The target was a Tr-type G domain-containing protein from Bacteria candidate phyla.

Target sequence: MPAKKIVLIIDASVGLTRDDLDMLHSLEEHQKNIIVVANKVDKIKPAKYQEQLKAIKELIGVHQIIPFSAKDKIGDVELLKEIL

Starting nanobody, numbered sequentially along the chain: EVQLVESGGGLVKPGGSLRLSCAASGFTFSDYMMAWFRQAPGKEREFVSAILTDGSPLYARSVKGRFTISRDNAKNSLYLQMNSLRAEDTAVYYCAAGEPNRINVAIDRMLYWGQGTLVTVSS

Predicted complex (target, then binder):
């Protein structure tokens, strides 16, 4: 079986909680394959979108990020491709 | 009135070291994530490092392993030890305070900013 991918969901419009960061570091420590779903991107003002995504990338490092919104149907195809 | 005052900037040769300080007043320092940003001439301000209320550090990839952030809550002070400095580290360095209860390093989410201290890395 290929290595299991773990999805970590964060609220991109406000940033990470302490629990989000602790979970990320724990998954990294155990060498898991991590996909970060940056949820609620529809709540980010368009003028601030690129800056907010850049800020999230600074916190999550090299892990894959999928901008996501169930409301606006953003990222669902990309996420399904990664998790099947 | 909230104030963040940076110091410790200067001129240093490549490979050298500097220690930046930020003195904070006017708010409960220990409740805030604190951060360093920098702005090189002609560039946008960018994230350098942050330190959470419990002392856990975060680093931009370009500085990880070379810079060390720390805080002293008793002295209301934030520090940045910069080692192995390179020409591309030349910038004005800013102290900033983030909002409590969330870990967000976007520039527009910082509540308070200092006026900056200049670091020049040059032969």
């Amino acid at each position: 079986m290929p290595a299991k991918k773990i999805v970590l969901i964060i609220d991109a419009s406000v940033g990470l909680t302490r629990d989000d960061l602790d979970m990320l570091h724990s998954l990294e420590e155990h060498q898991k394959n991590i996909i970060v779903v940056a949820n609620k991107v529809d709540k980010i003002k368009p003028a601030k979108y690129q800056e907010q995504l850049k800020a999230i990338k600074e916190l999550i490092g090299v892990h894959q990020i999928i901008p996501f919104s169930a409301k606006d149907k953003i990222g669902d195809v990309e996420l399904l491709k990664e998790i099947l | 009135e909230v104030q963040l005052v940076e110091s410790g900037g200067g001129l240093v040769k490549p490979g050298g070291s500097l220690r930046l300080s930020c003195a904070a007043s006017g708010f409960t320092f220990s409740d805030y994530m604190m951060a360093w940003f920098r702005q090189a001439p002609g560039k946008e301000r960018e994230f350098v490092s942050a330190i959470l209320t419990d002392g856990s550090p975060l680093y931009a990839r370009s500085v990880k392993g070379r810079f060390t952030i720390s805080r002293d809550n008793a002295k209301n002070s934030l520090y940045l030890q910069m080692n192995s400095l390179r020409a591309e580290d030349t910038a004005v360095y800013y102290c900033a305070a983030g909002e409590p209860n969330r870990i967000n390093v976007a520039i527009d989410r910082m509540l308070y900013w200092g006026q900056g201290t200049l670091v020049t890395v040059s032969s």

Nothing here was measured: every structure and every effect on binding was a computed prediction.

## Mutant 1: S56L

Ser56, in the binder's CDR2, formed a hydrogen bond with Arg18 on a target helix. Replacing it with leucine was predicted to improve binding, and this mutant became the parent, the design on which further replacements were made. Leu56 packed against Arg18, while binder Ile103 lost contact with target Leu59. Arginine has a long, partly nonpolar side chain, and covering it was probably worth more than an exposed hydrogen bond.

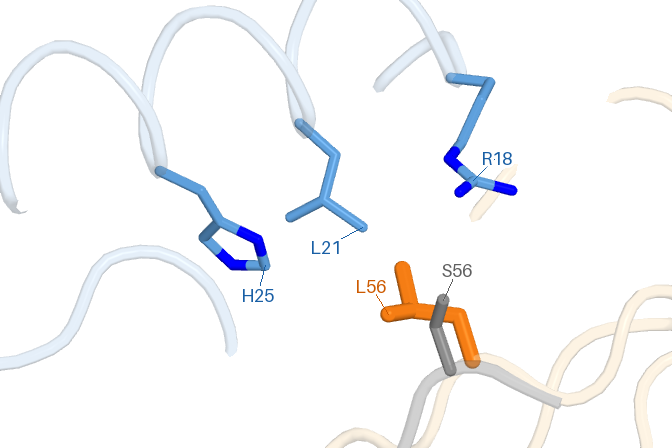
S56L beside target Arg18, Leu21 and His25, with the old side chain gray, the new one orange and target residues blue. Dashes in these pictures mark polar contacts in a single prediction; the description keeps to bonds found in a majority of the models.

## Mutant 2: D54E

D54E lengthened the CDR2 aspartate that formed a salt bridge with target Arg18. The modelled interaction became much weaker, and the parent was kept. No reliable binding pose emerged. Since the charge was unchanged, the extra methylene may have put the carboxylate out of position.

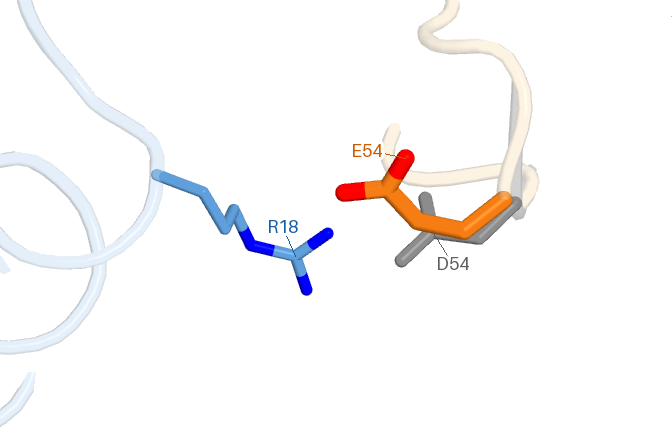
D54E laid onto the parent's pose, next to target Arg18.

## Mutant 3: N104T

In CDR3, Asn104 hydrogen-bonded to the target's Val14 backbone and to Gln52, and rested against Gly15. With N104T the modelled interface deteriorated sharply. The binder could not be placed with confidence, perhaps because the shorter, branched threonine could not span the partners that the amide had linked.

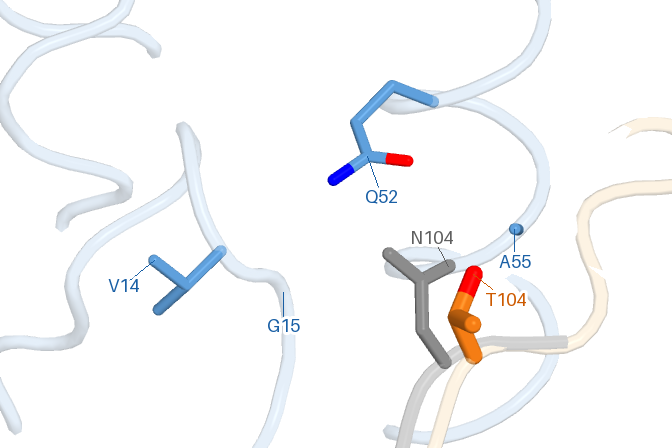
N104T among target Val14, Gly15, Gln52 and Ala55.

## Mutant 4: I103Y and V105L

This mutant enlarged two CDR3 residues. Ile103 shared a backbone hydrogen bond with target Leu16 and packed against Leu16, Arg18 and Leu21, while Val105 lay against target Ala55 and Leu59. Together the replacements were predicted to impair binding severely, and the pose became uncertain. Crowding was plausible, but this mutant alone could not assign it to either position.

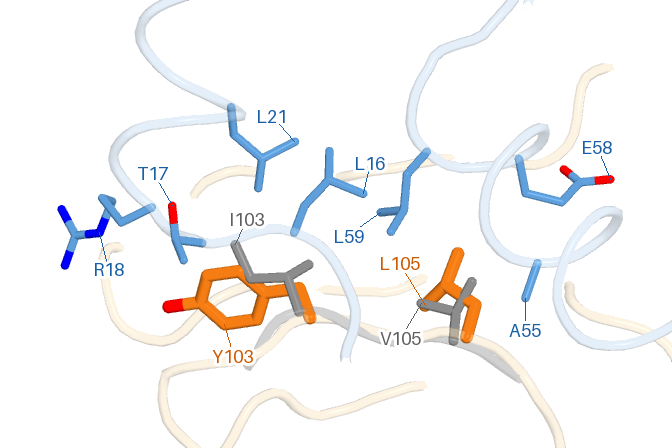
I103Y and V105L with target Leu16, Arg18, Leu21, Ala55 and Leu59.

## Mutant 5: D108G

D108G removed a CDR3 side chain that formed a salt bridge with target Lys48 in the parent. The modelled interaction grew stronger, and the replacement was carried forward. The Gly108 backbone hydrogen-bonded to target Glu51, and packing against that glutamate passed from binder Ile107 to Ala106. Asp108 had sat close to Glu51 in the starting design, so relief of charge repulsion may have outweighed the lost salt bridge.

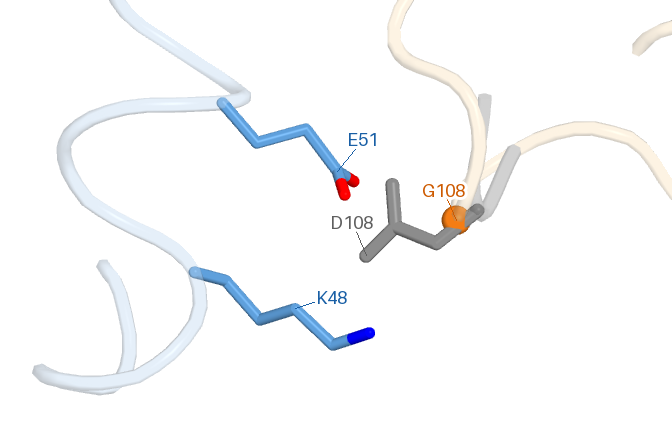
D108G near target Lys48 and Glu51.

## Mutant 6: A106Q

Ala106 in CDR3 sat against the target's helical residues Glu51 and Gln52. Glutamine here made the modelled interaction far weaker. There was no dependable pose to inspect, but a position so close to the helix probably lacked room for a long side chain.

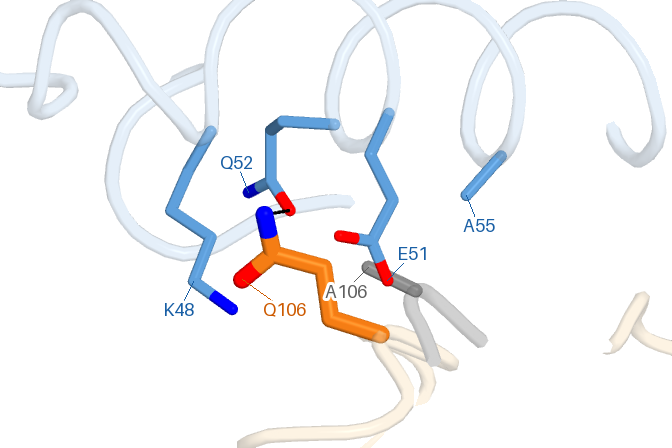
A106Q with target Lys48, Glu51, Gln52 and Ala55.

## Mutant 7: V105Y

V105Y put an aromatic ring where the binder's valine met target Ala55 and Leu59. The modelled interface deteriorated greatly, leaving no well-defined complex. This nonpolar patch of helix probably suited a compact aliphatic group better than a bulky ring with a polar tip.

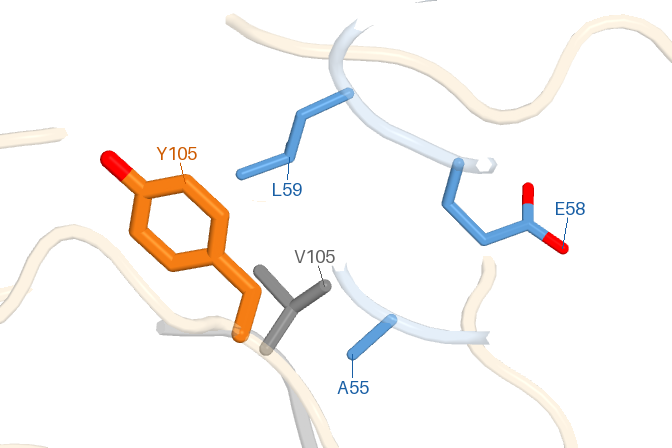
V105Y superimposed on the parent's pose, beside target Ala55, Glu58 and Leu59.

## Mutant 8: A106G

A106G deleted the methyl group of the binder alanine that touched target Glu51 and Gln52. This was predicted to impair binding greatly, and no convincing pose remained. Glycine offers less packing surface and makes a loop more flexible, either of which could have mattered. Taken with A106Q, the result suggested a need for a small side chain.

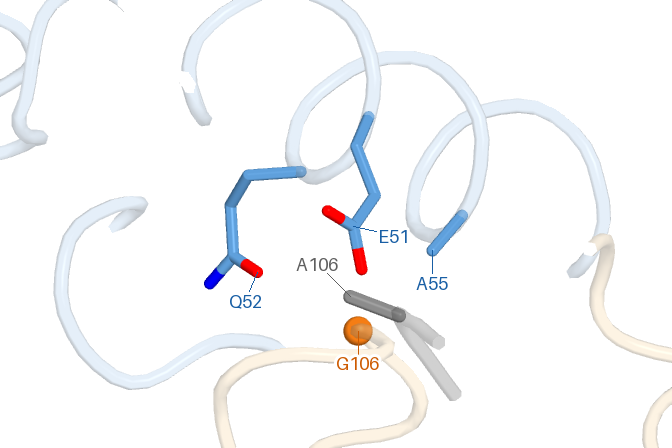
A106G facing target Glu51, Gln52 and Ala55.

## Mutant 9: L56I and A106G

L56I moved the branch point of the binder leucine lying on target Arg18, while A106G again trimmed the residue next to target Glu51 and Gln52. The modelled interaction was much weaker, with the binder's placement unresolved. A106G had done as much alone, so the pair said little about isoleucine at position 56.

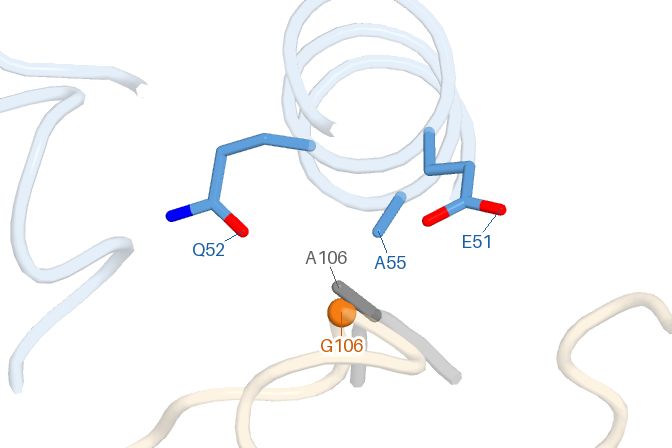
The A106G replacement of this pair, with target Glu51, Gln52 and Ala55.

## Mutant 10: I103P

Proline replaced binder Ile103, which paired with the target's Leu16 backbone and contacted Leu16, Arg18 and Leu21. A large deterioration of the modelled interface followed, without a trustworthy pose. Proline lacks an amide hydrogen and restricts the main chain, so it may have disrupted both the backbone pairing and the packing.

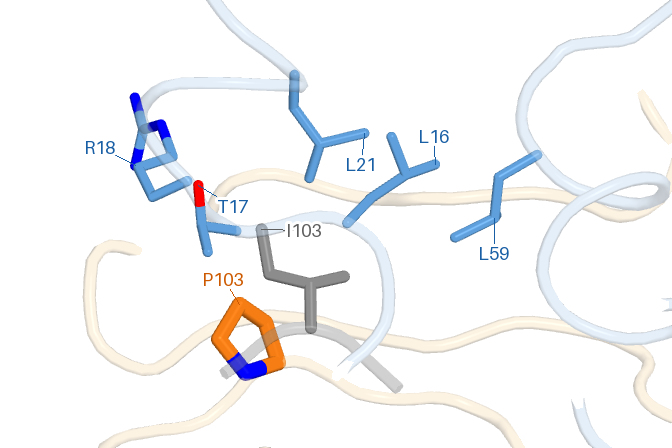
I103P among target Leu16, Thr17, Arg18, Leu21 and Leu59.

## Mutant 11: L52W

Leu52 in CDR2 only grazed target Arg18 and Leu21 in the parent. Exchanging it for tryptophan was predicted to impair binding heavily. The new contacts could not be established, but the indole may have been too large for the space. A lightly engaged residue does not always have room to grow.

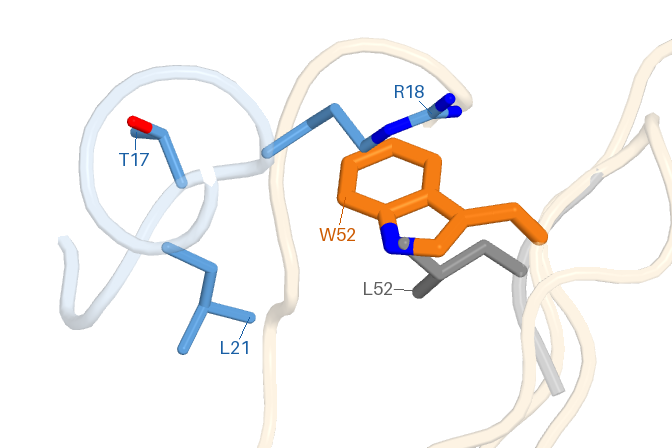
L52W near target Thr17, Arg18 and Leu21.

## Mutant 12: I107P and G108S

These replacements changed neighbours in CDR3: Ile107 made only marginal contact with target Glu51, and Gly108 hydrogen-bonded to it through the backbone. The modelled interface improved, and the double mutant became the parent.

Pro107 packed against Glu51. Ser108 kept the backbone bond, added a side-chain hydrogen bond to Glu51 and touched target Lys48, while binder Leu52 regained its packing with target Arg18. Proline may have stiffened the loop and serine supplied an uncharged partner for the glutamate, but their contributions were not separated.

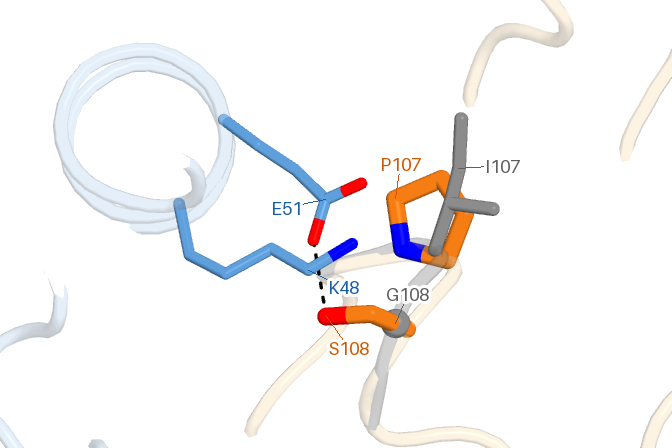
I107P and G108S beside target Lys48 and Glu51.

## Mutant 13: N104S

N104S shortened the binder residue that linked the target's Val14 backbone to Gln52 and lay against Gly15. The modelled interaction weakened drastically. Ser104 merely brushed target Val14, Gln52 and Ala55. Binder Arg109 picked up a hydrogen bond to the Val14 backbone, but binder Leu52, Arg61 and Ile103 lost their packing with target Arg18, Val62 and Leu16, respectively. As with threonine, a short hydroxyl side chain apparently could not stand in for the amide.

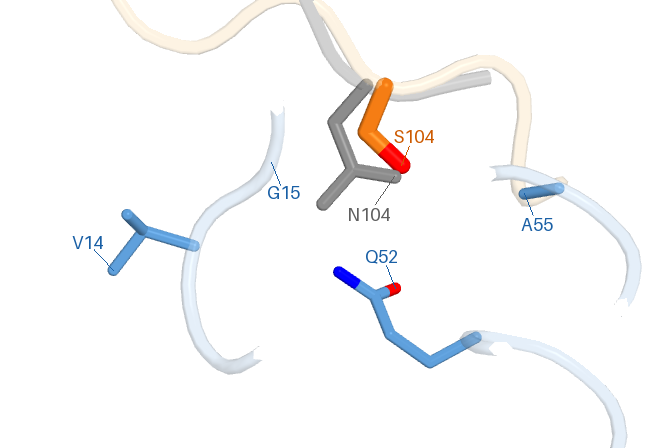
N104S with target Val14, Gly15, Gln52 and Ala55.

## Mutant 14: D54F

Phenylalanine took the place of binder Asp54, the salt-bridge partner of target Arg18. The replacement was predicted to impair binding severely and gave no credible pose. Aromatic rings can stack on arginine, but this result and D54E suggested that the site needed both the charge and the short reach of aspartate.

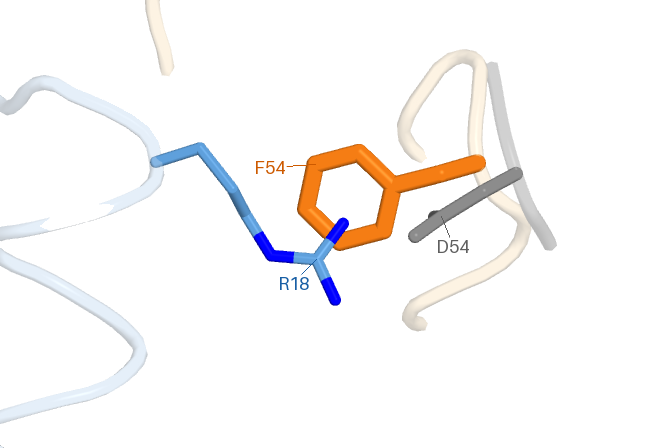
D54F overlaid on the parent's pose, with target Arg18.

## Mutant 15: I103Y

I103Y was now made alone, at the binder isoleucine nestled against target Leu16, Arg18 and Leu21. The modelled interface deteriorated markedly. Tyr103 kept the backbone bond to Leu16 but no longer packed against it, touching Thr17, Arg18 and Leu21. Binder Arg102 lost its hydrogen bond to the target's Gly15 backbone, and binder Leu52 and Arg61 lost their packing with target Arg18 and Val62. The ring probably fitted only by displacing its neighbours.

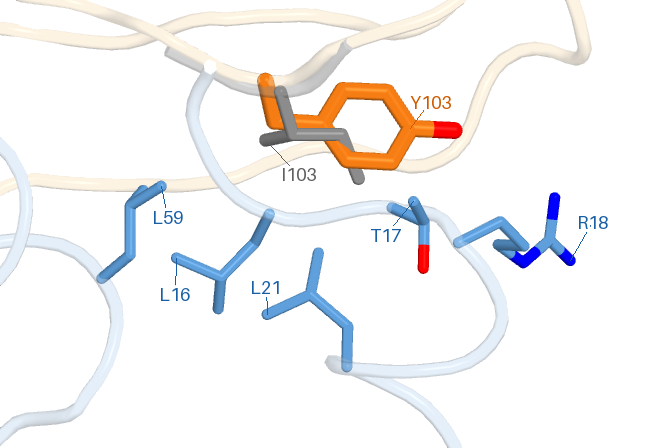
I103Y among target Leu16, Thr17, Arg18, Leu21 and Leu59.

## Mutant 16: Y59M and V105L

Y59M changed a CDR2 tyrosine that scarcely reached target Glu58, and V105L extended the valine on target Ala55 and Leu59. Predicted binding was essentially unchanged, so the parent stayed. Met59 had no persistent target contact, and Leu105 lay against Glu58 and Leu59. Binder Ile103 gained contact with target Leu59, while binder Leu58 and Arg61 lost target Leu21 and Val62. Gains and losses may have cancelled, and leucine seemed tolerable at 105, at least in this pairing.

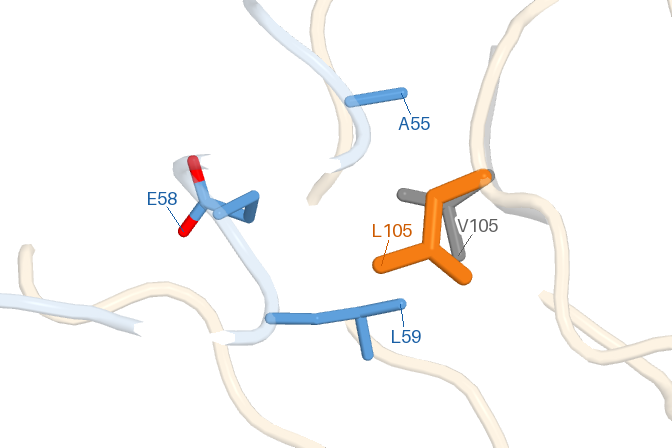
The V105L replacement of this pair, against target Ala55, Glu58 and Leu59.

## Mutant 17: S108E

S108E placed an acid where the binder's serine touched target Lys48 and hydrogen-bonded to Glu51. The modelled interaction became far weaker. Glu108 still contacted Lys48, but the hydrogen bonds to Glu51 disappeared, as did binder Ala106's packing there. Repulsion from Glu51 was the likely cause, consistent with the predicted benefit of removing Asp108.

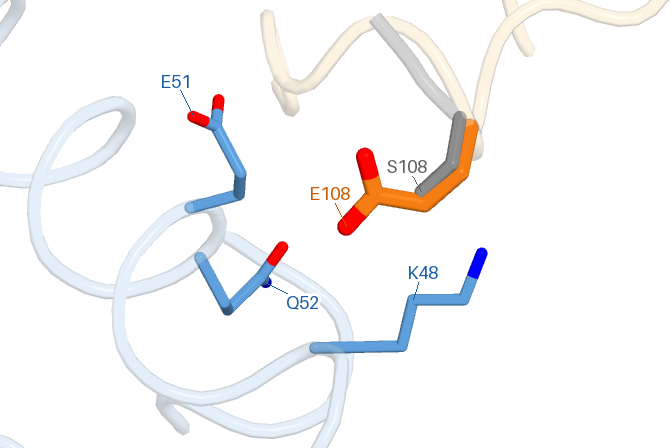
S108E near target Lys48, Glu51 and Gln52.

## The final design and the target's preferences

The best design was mutant 12, which differed from the start by S56L, I107P and D108S. Its modelled interaction was far stronger than that of the starting nanobody, and its interface was predicted with confidence.

Final sequence: EVQLVESGGGLVKPGGSLRLSCAASGFTFSDYMMAWFRQAPGKEREFVSAILTDGLPLYARSVKGRFTISRDNAKNSLYLQMNSLRAEDTAVYYCAAGEPNRINVAPSRMLYWGQGTLVTVSS

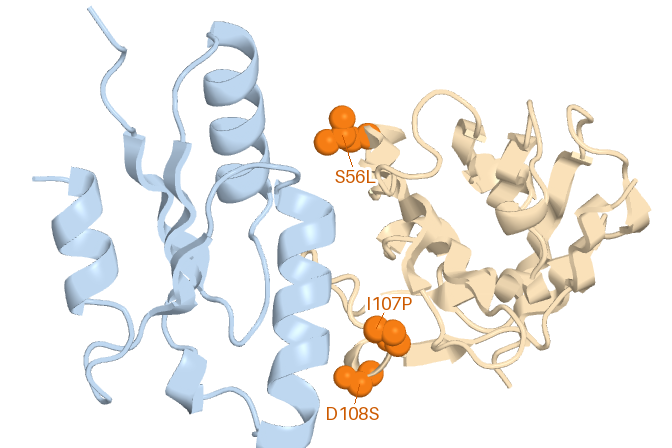
The whole final complex, with the target pale blue, the binder pale orange and side chains that differ from the start as orange spheres.

The predictions favored a CDR3 fitted closely between the target's Val14 to Thr17 loop and the helix bearing Lys48 to Leu59. On the loop side, binder Arg102, Ile103 and Asn104 all hydrogen-bonded to the target backbone, with isoleucine preferred at 103 and the asparagine amide at 104. Along the helix, they favored a modest aliphatic residue at 105, alanine at 106, and proline with a small, uncharged serine at 107 and 108.

In CDR2, the preferred arrangement surrounded target Arg18 with a short acid at 54 and leucines at 52 and 56. Binder Phe47, Leu58 and Arg61 added packing against target Glu58, Leu21 and Val62, though like Arg102 they were never varied. The predictions argued against aromatics at 52, 54, 103 and 105, a longer acid at 54, proline at 103, serine or threonine at 104, glycine or glutamine at 106, and negative charge at 108 beside target Glu51.